Mutations in a nanobody directed at a DUF1488 protein

The target is a DUF1488 domain-containing protein from Hyphomicrobiales, and the sequence may cover just one domain of it.

Target sequence: MMAISFPNTSRSYDPLKRCVRFWGYDSTFEISFYLAEDALQKFSPQPQMDEAVSLSVFDGNRKRIERAAHAAYERQRRSFYMLSKADF

Starting nanobody, numbered sequentially like the target and not by an antibody scheme: QVQLQESGGGLVQAGGSLRLSCAVSGSIFNINLMGWYRQAPGKQREFVASITSGGSTNYRDSVKGRFTISRDNAKNTVYLQMNSLKPEDTAVYYCNAEKRKGRRSPDVDDYWGQGTQVTVSS

All structures and binding effects here are model predictions, and experiments might show something different.

1. Leu33Phe+Pro106Glu is predicted to bind worse than the starting design. In the starting nanobody, Leu33 of CDR1 rests against the target's Phe80, and Pro106 of CDR3 lies on the target's Arg11 and Trp23. The mutations enlarge one nonpolar side chain and replace a rigid ring with a flexible acid. The model cannot place this candidate on the target with confidence, so there are no new contacts to interpret, and neither mutation can be singled out. The starting design remains the current lead.

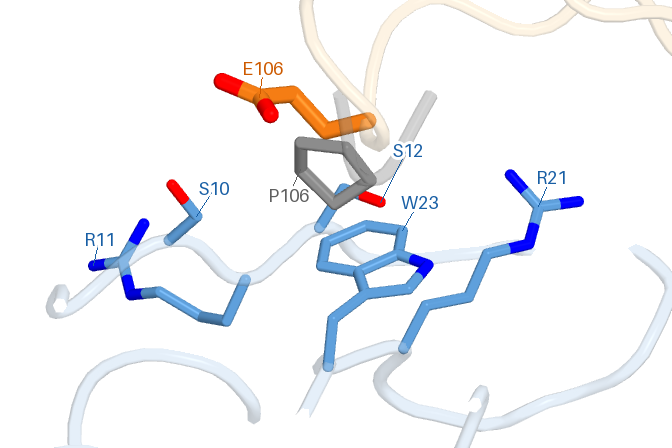
Pro106Glu is shown near target Ser10, Arg11, Ser12, Arg21 and Trp23, with the old side chain gray, the new one orange and the target's residues blue. Each close-up shows one of several predicted models, with close polar atoms joined by dashes; the text goes by what most predictions agree on, which may be fewer bonds.

2. With Lys101Val+Pro106Glu, predicted affinity rises. CDR3 position 101 has no lasting contact with the target as either lysine or valine. Glu106 keeps the proline's packing against target Trp23 but gives up that against Arg11. Nearby, binder Ser105 now touches Trp23 and hydrogen-bonds to target Glu30, and binder Glu98 gains a salt bridge to target Arg21. Glu98 also loses its packing on target Tyr34, and the backbone hydrogen bond between framework Arg45 and target Arg18 disappears. Removing the proline may let the loop settle differently, and a less positive CDR3 may suit a surface rich in arginine, but the two mutations' shares cannot be separated. Both are carried into the new lead.

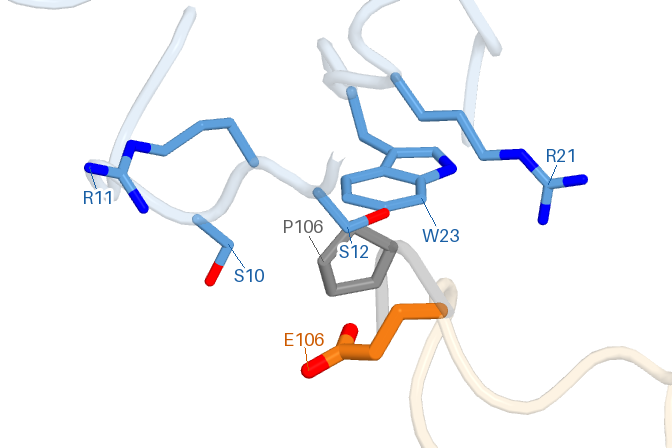
Pro106Glu is drawn beside Ser10, Arg11, Ser12, Arg21 and Trp23 of the target.

3. Ser105Ala improves predicted binding further. The CDR3 serine touches target Trp23 and hydrogen-bonds to Tyr25 and Glu30. Alanine gives up those bonds, but its backbone bonds to target Ser10 and Ser12, and it nestles among these two residues, Arg11, Arg21 and Trp23. Elsewhere, binder Leu33 reaches target Tyr34, binder Glu98 packs against target Arg21, and the Arg45 bond returns, while Glu106 leaves Trp23. A methyl group needs no polar partner, which probably lets this part of the loop sit snugly and bond through its main chain. This candidate becomes the current lead.

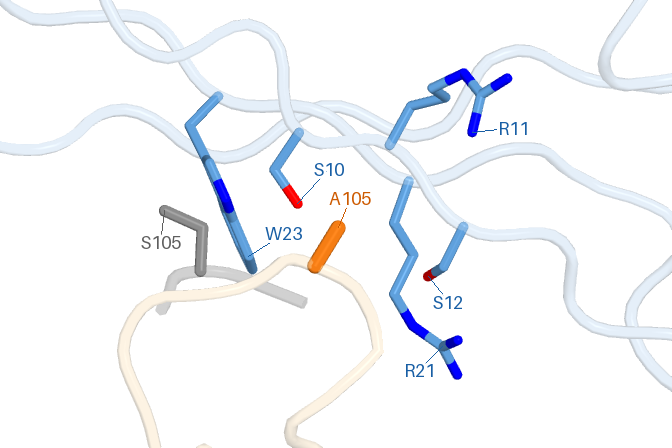
Ser105Ala appears among target Ser10, Arg11, Ser12, Arg21 and Trp23, with the old binder laid onto the new pose.

4. Thr52Gln is expected to hurt binding. In CDR2, the threonine lies against target Phe80. The longer glutamine keeps that contact, adds packing on target Ser79, and hydrogen-bonds to Ser79 and to the backbone of both residues. Against these gains, the Arg45 bond is lost, as is the packing of binder Glu98 on target Arg21 and of binder Arg100 on target Trp23. The local contacts do not explain the decline, although ordering a flexible amide and stripping it of water may cost more than its bonds return. Thr52 stays.

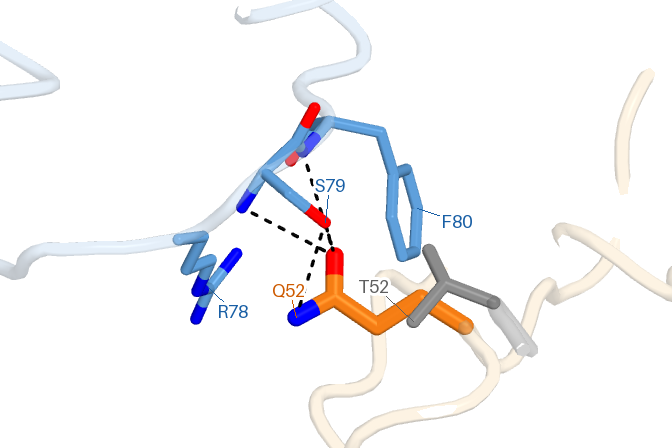
Thr52Gln is shown with the target's Arg78, Ser79 and Phe80.

5. Predicted affinity falls with Glu106Gly. The CDR3 glutamate only grazes target Ser10, Arg11 and Ser12, and the glycine only grazes Trp23, so little direct contact is at stake. The same three contacts of binder Arg45, Glu98 and Arg100 lapse as in the previous candidate. Glycine may leave the loop too mobile beside the closely fitted Ala105, or the acid's charge may be useful near the target's arginines. Glu106 is retained.

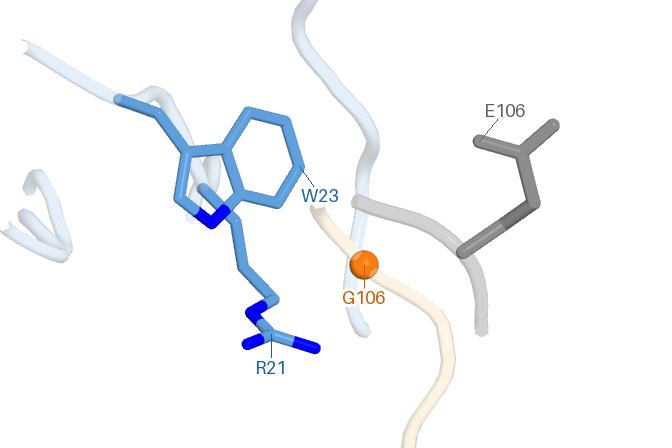
Glu106Gly is drawn with target Arg21 and Trp23, the old binder being laid onto the new pose.

6. Arg103Lys makes the nanobody less likely to bind, by the model. Arg103 in CDR3 has a backbone hydrogen bond with target Asn8, whereas the lysine makes no persistent contact. Binder Leu33 also slips off target Tyr34, among other small shifts. Since the positive charge is conserved, the result suggests that arginine's particular shape or bonding capacity helps position this stretch of loop. The current lead is unchanged.

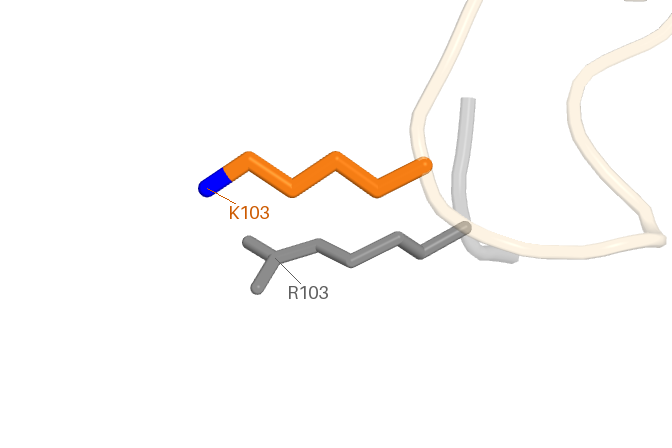
Arg103Lys is shown with the old binder laid onto the new pose and no target residue close enough to draw.

7. Leu33Phe on its own is predicted to bind far worse. The CDR1 leucine packs against target Tyr34 and Phe80, and phenylalanine touches the same pair. An aromatic ring might seem a natural partner for them, yet it gains no further neighbour, while the contacts of binder Arg45, Glu98 and Arg100 thin out as before. These changes hardly account for so large a drop. The likeliest inference is that the space suits a compact, branched side chain better than a broad, rigid ring. Leu33 is kept.

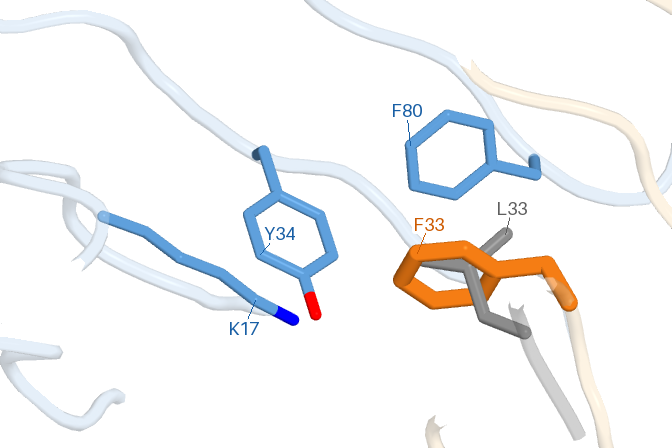
Leu33Phe is shown next to target Lys17, Tyr34 and Phe80.

8. Leu33Phe+Arg104His also sharply reduces predicted binding. Phe33 again lies against target Tyr34 and Phe80. In CDR3, Arg104 brushes target Ser10 and Trp23, and the histidine instead brushes Glu30. Binder Asn58 loses its hydrogen bond to the backbone of target Phe80. Because Leu33Phe alone produces a large decline, this candidate says little about histidine except that it offers no rescue. Neither mutation is adopted.

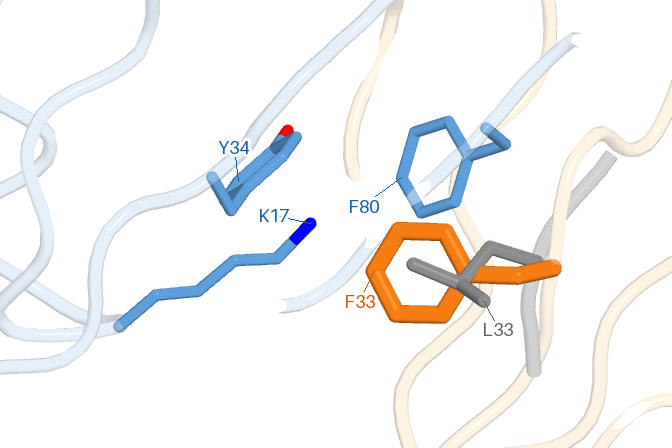
Leu33Phe is drawn with target Lys17, Tyr34 and Phe80, with the old binder laid onto the new pose.

9. With Leu33Trp, predicted affinity falls steeply. The leucine that lies against target Tyr34 and Phe80 gives way to the largest aromatic side chain, and the model finds no reliable binding arrangement. Together with the phenylalanine result, this suggests that the site has little room for extra bulk. The current lead stands.

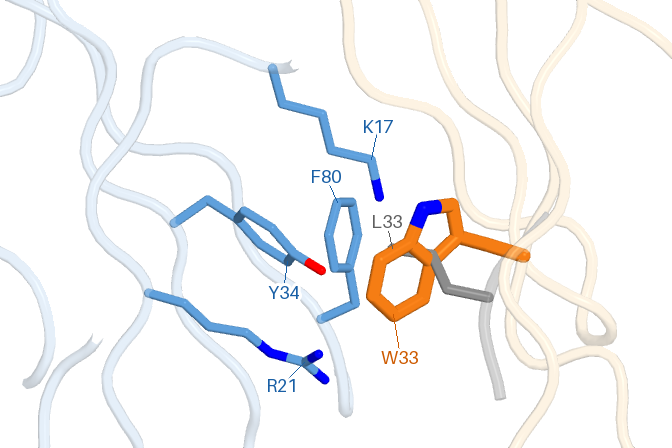
Leu33Trp appears with the target's Lys17, Arg21, Tyr34 and Phe80.

10. Arg100Tyr is much less likely to bind, by the model. The CDR3 arginine does two jobs, packing against target Trp23 and forming a salt bridge with target Glu30. Tyrosine does neither and makes only glancing contact with target Ser32. Binder Leu33 also loses touch with target Tyr34. A long side chain with a positive tip seems well matched to an indole ring beside a carboxylate, and a neutral ring cannot supply that pairing. Arg100 remains.

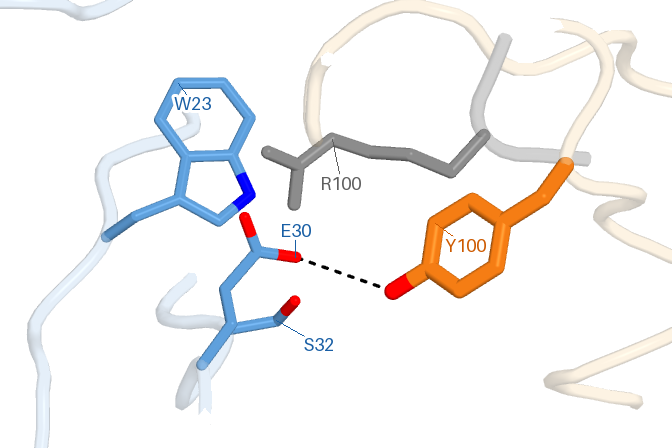
Arg100Tyr is shown beside target Trp23, Glu30 and Ser32.

11. Arg103Ser+Glu106Pro is expected to hurt binding greatly. Serine at CDR3 position 103 loses the backbone bond to target Asn8, as lysine does. The restored proline packs against target Ser12 and Trp23, more closely than the glutamate it replaces, but binder Arg100 leaves Trp23, and binder Leu33 and Glu98 lose some packing too. Either mutation could alter the loop's shape, and their effects are not separable here. Both are discarded.

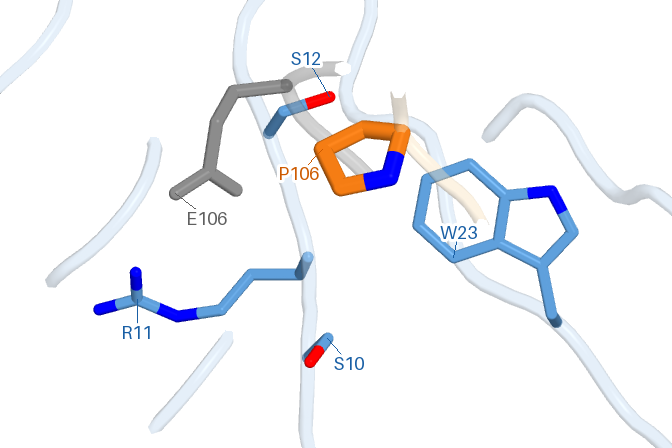
Glu106Pro is drawn with target Ser10, Arg11, Ser12 and Trp23.

12. Thr57Val leaves predicted binding essentially unchanged. The CDR2 threonine has a backbone hydrogen bond with target Arg78, while the similarly shaped valine merely skims that residue. Nothing else in the interface changes, so neither the hydroxyl nor this peripheral bond appears to count for much. The current lead keeps its threonine.

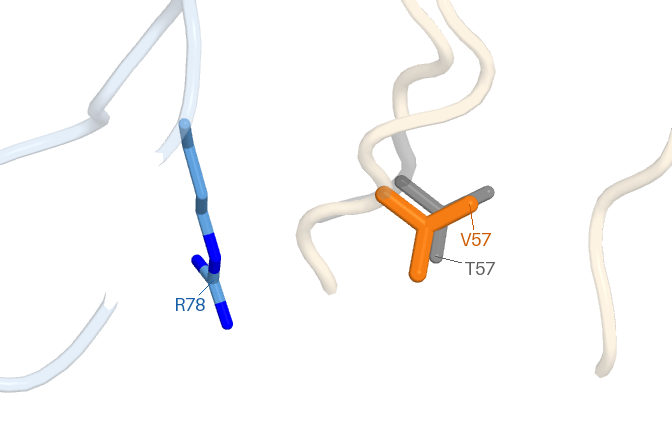
Thr57Val is shown with Arg78 of the target.

13. Leu33Phe+Ala105Lys is predicted to bind much worse. The model has no confident placement for this candidate. In the current lead, Leu33 meets target Tyr34 and Phe80, and Ala105 is tucked against target Ser10, Arg11, Ser12, Arg21 and Trp23. A long, positive lysine would plausibly crowd that niche and repel its arginines, but Leu33Phe is already costly alone, so the lysine's part is uncertain. Neither is carried forward.

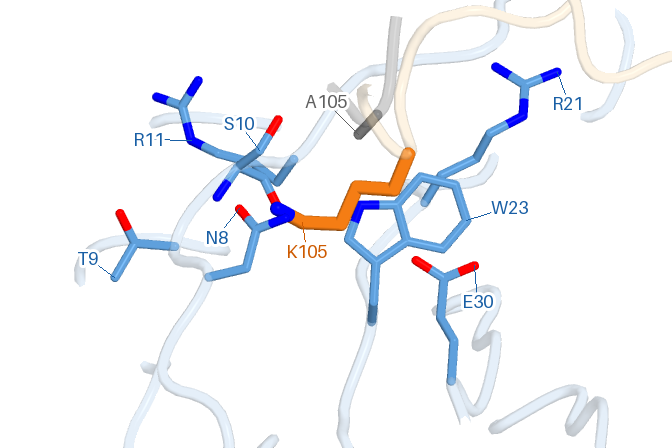
Ala105Lys is shown with target Asn8, Thr9, Ser10, Arg11, Arg21, Trp23 and Glu30, the variant being laid onto the earlier design's pose.

14. Predicted binding is greatly reduced by Glu98Thr. This CDR3 glutamate forms salt bridges with target Lys17 and Arg21, hydrogen-bonds to Tyr34, and packs against Arg21 and Tyr34. With threonine, the model no longer settles on a dependable complex. The shorter, neutral side chain presumably can neither reach these partners nor balance their charge. Although Glu98 lies near the like-charged target Asp14, its favorable pairings appear to outweigh that repulsion, and it is retained.

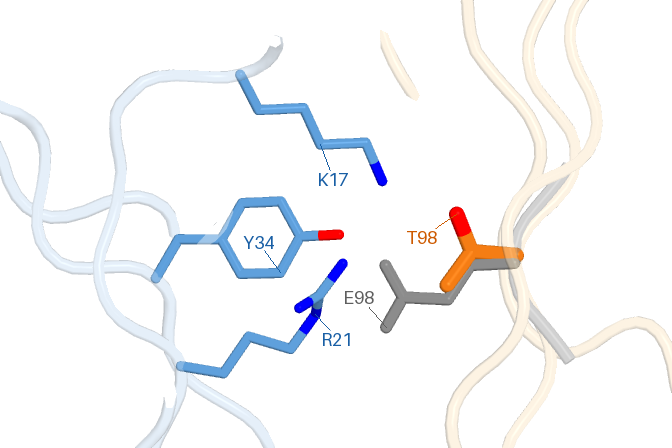
Glu98Thr is drawn with target Lys17, Arg21 and Tyr34, with the variant laid onto the earlier design's pose.

15. For Leu33Glu+Val108Leu, predicted affinity falls a long way. Again the model cannot dock the candidate confidently. Glutamate puts a charge where the CDR1 leucine meets target Tyr34 and Phe80, and leucine lengthens the CDR3 valine that rests on target Arg21. Burying an acid against aromatic rings is generally costly, but crowding at position 108 could also contribute. The current lead is kept.

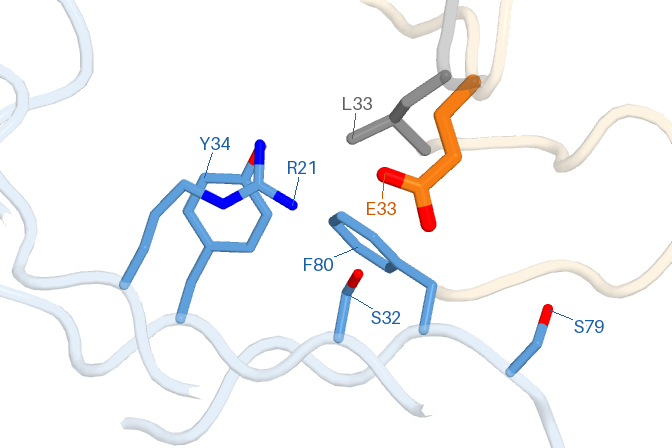
Leu33Glu appears near target Arg21, Ser32, Tyr34, Ser79 and Phe80.

16. Arg100Asn is predicted to bind worse. The short, neutral amide has no stable contact with the target, so both the salt bridge to Glu30 and the packing on Trp23 are lost. The backbone bond from binder Arg103 to target Asn8 goes as well. The decline is smaller than with tyrosine, perhaps because asparagine is easier to accommodate, but both results point to the value of arginine's reach and charge. Arg100 stays in place.

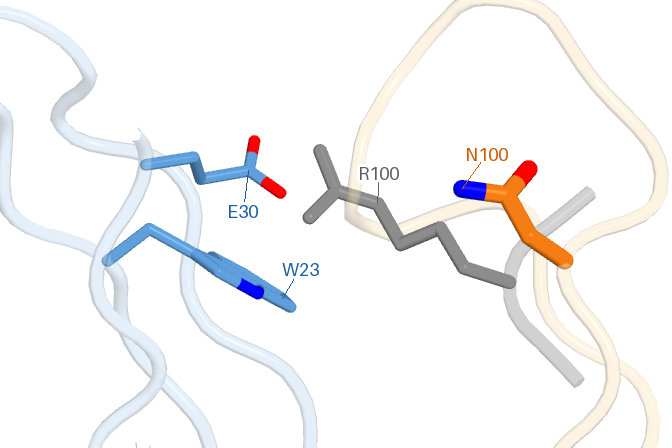
Arg100Asn is shown with the target's Trp23 and Glu30.

17. Ser56Gly makes no appreciable difference to predicted affinity. The CDR2 serine only brushes target Arg78, and glycine has no regular contact at all. As with neighbouring position 57, this edge of the interface seems tolerant of a small change. The mutation is not taken up.

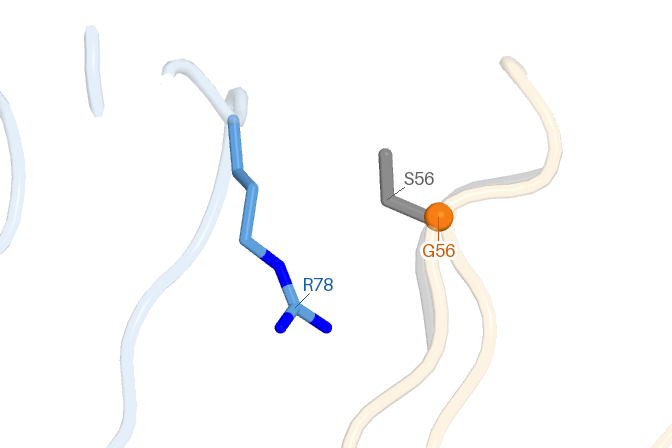
Ser56Gly is drawn beside target Arg78.

18. Ser50Gly is predicted to bind far better. Both serine and glycine at this CDR2 position make only faint contact with target Phe80, and the gains appear around them. Framework Phe47 now packs on Phe80, binder Thr52 hydrogen-bonds to target Ser79, and binder Ser56 bonds to the Ser79 backbone. Binder Glu98 gives up its packing on target Arg21, and Ala105 its backbone bond to target Ser12. Removing the serine side chain probably makes room for the Phe80 ring and lets the surrounding nanobody surface close in. This candidate becomes the current lead.

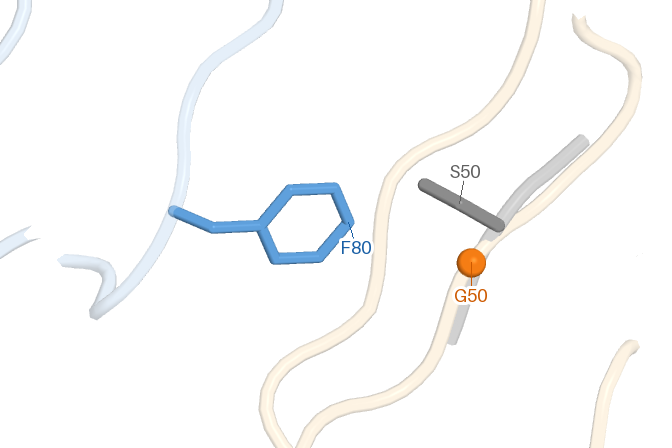
Ser50Gly is shown with Phe80 of the target.

The best design overall is candidate 18, which carries Ser50Gly+Lys101Val+Ser105Ala+Pro106Glu. Its interface is modelled with confidence, and it is predicted to bind far better than the starting nanobody.

Final sequence: QVQLQESGGGLVQAGGSLRLSCAVSGSIFNINLMGWYRQAPGKQREFVAGITSGGSTNYRDSVKGRFTISRDNAKNTVYLQMNSLKPEDTAVYYCNAEKRVGRRAEDVDDYWGQGTQVTVSS

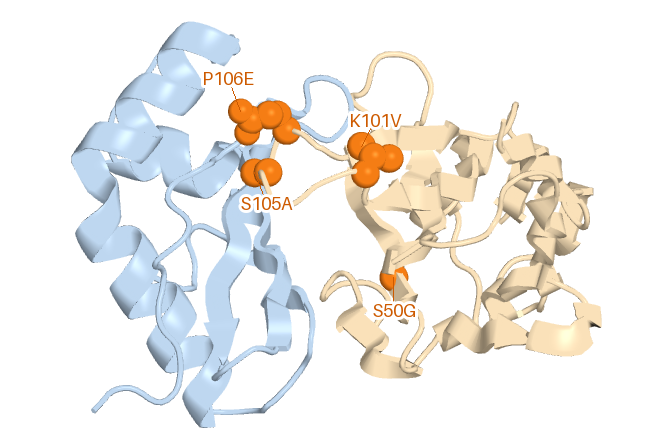
The whole final complex is shown with the target pale blue, the binder pale orange and the side chains that differ from the start as orange spheres.

The predictions favor a binder that answers this target's charges and fits closely around its aromatic rings. Target Lys17 and Arg21 call for acids, supplied by Glu98 and by the unaltered Asp110, while target Glu30 and Trp23 are best served by arginine at position 100. Around target Tyr34 and Phe80, the preferred combination is leucine at 33, glycine at 50 and threonine at 52, with framework Phe47 covering Phe80 and Met82. Binder Tyr37, Gln44, Arg45, Asn96 and Trp112 meet target Leu16, Lys17 and Arg18, though no candidate tests their importance.

Further along CDR3, the model favors arginine at 103, a small nonpolar alanine at 105 whose backbone can reach target Ser10, and glutamate over glycine at 106. Binder positions 56 and 57 tolerate the small changes tried. The mutations to avoid are aromatic rings at 33, neutral replacements at 98 or 100, and glutamine at 52 despite its added hydrogen bonds. On this surface, the clearest predicted gains from single mutations come from trimming a side chain, apparently so that the backbone and neighbouring residues can fit more closely.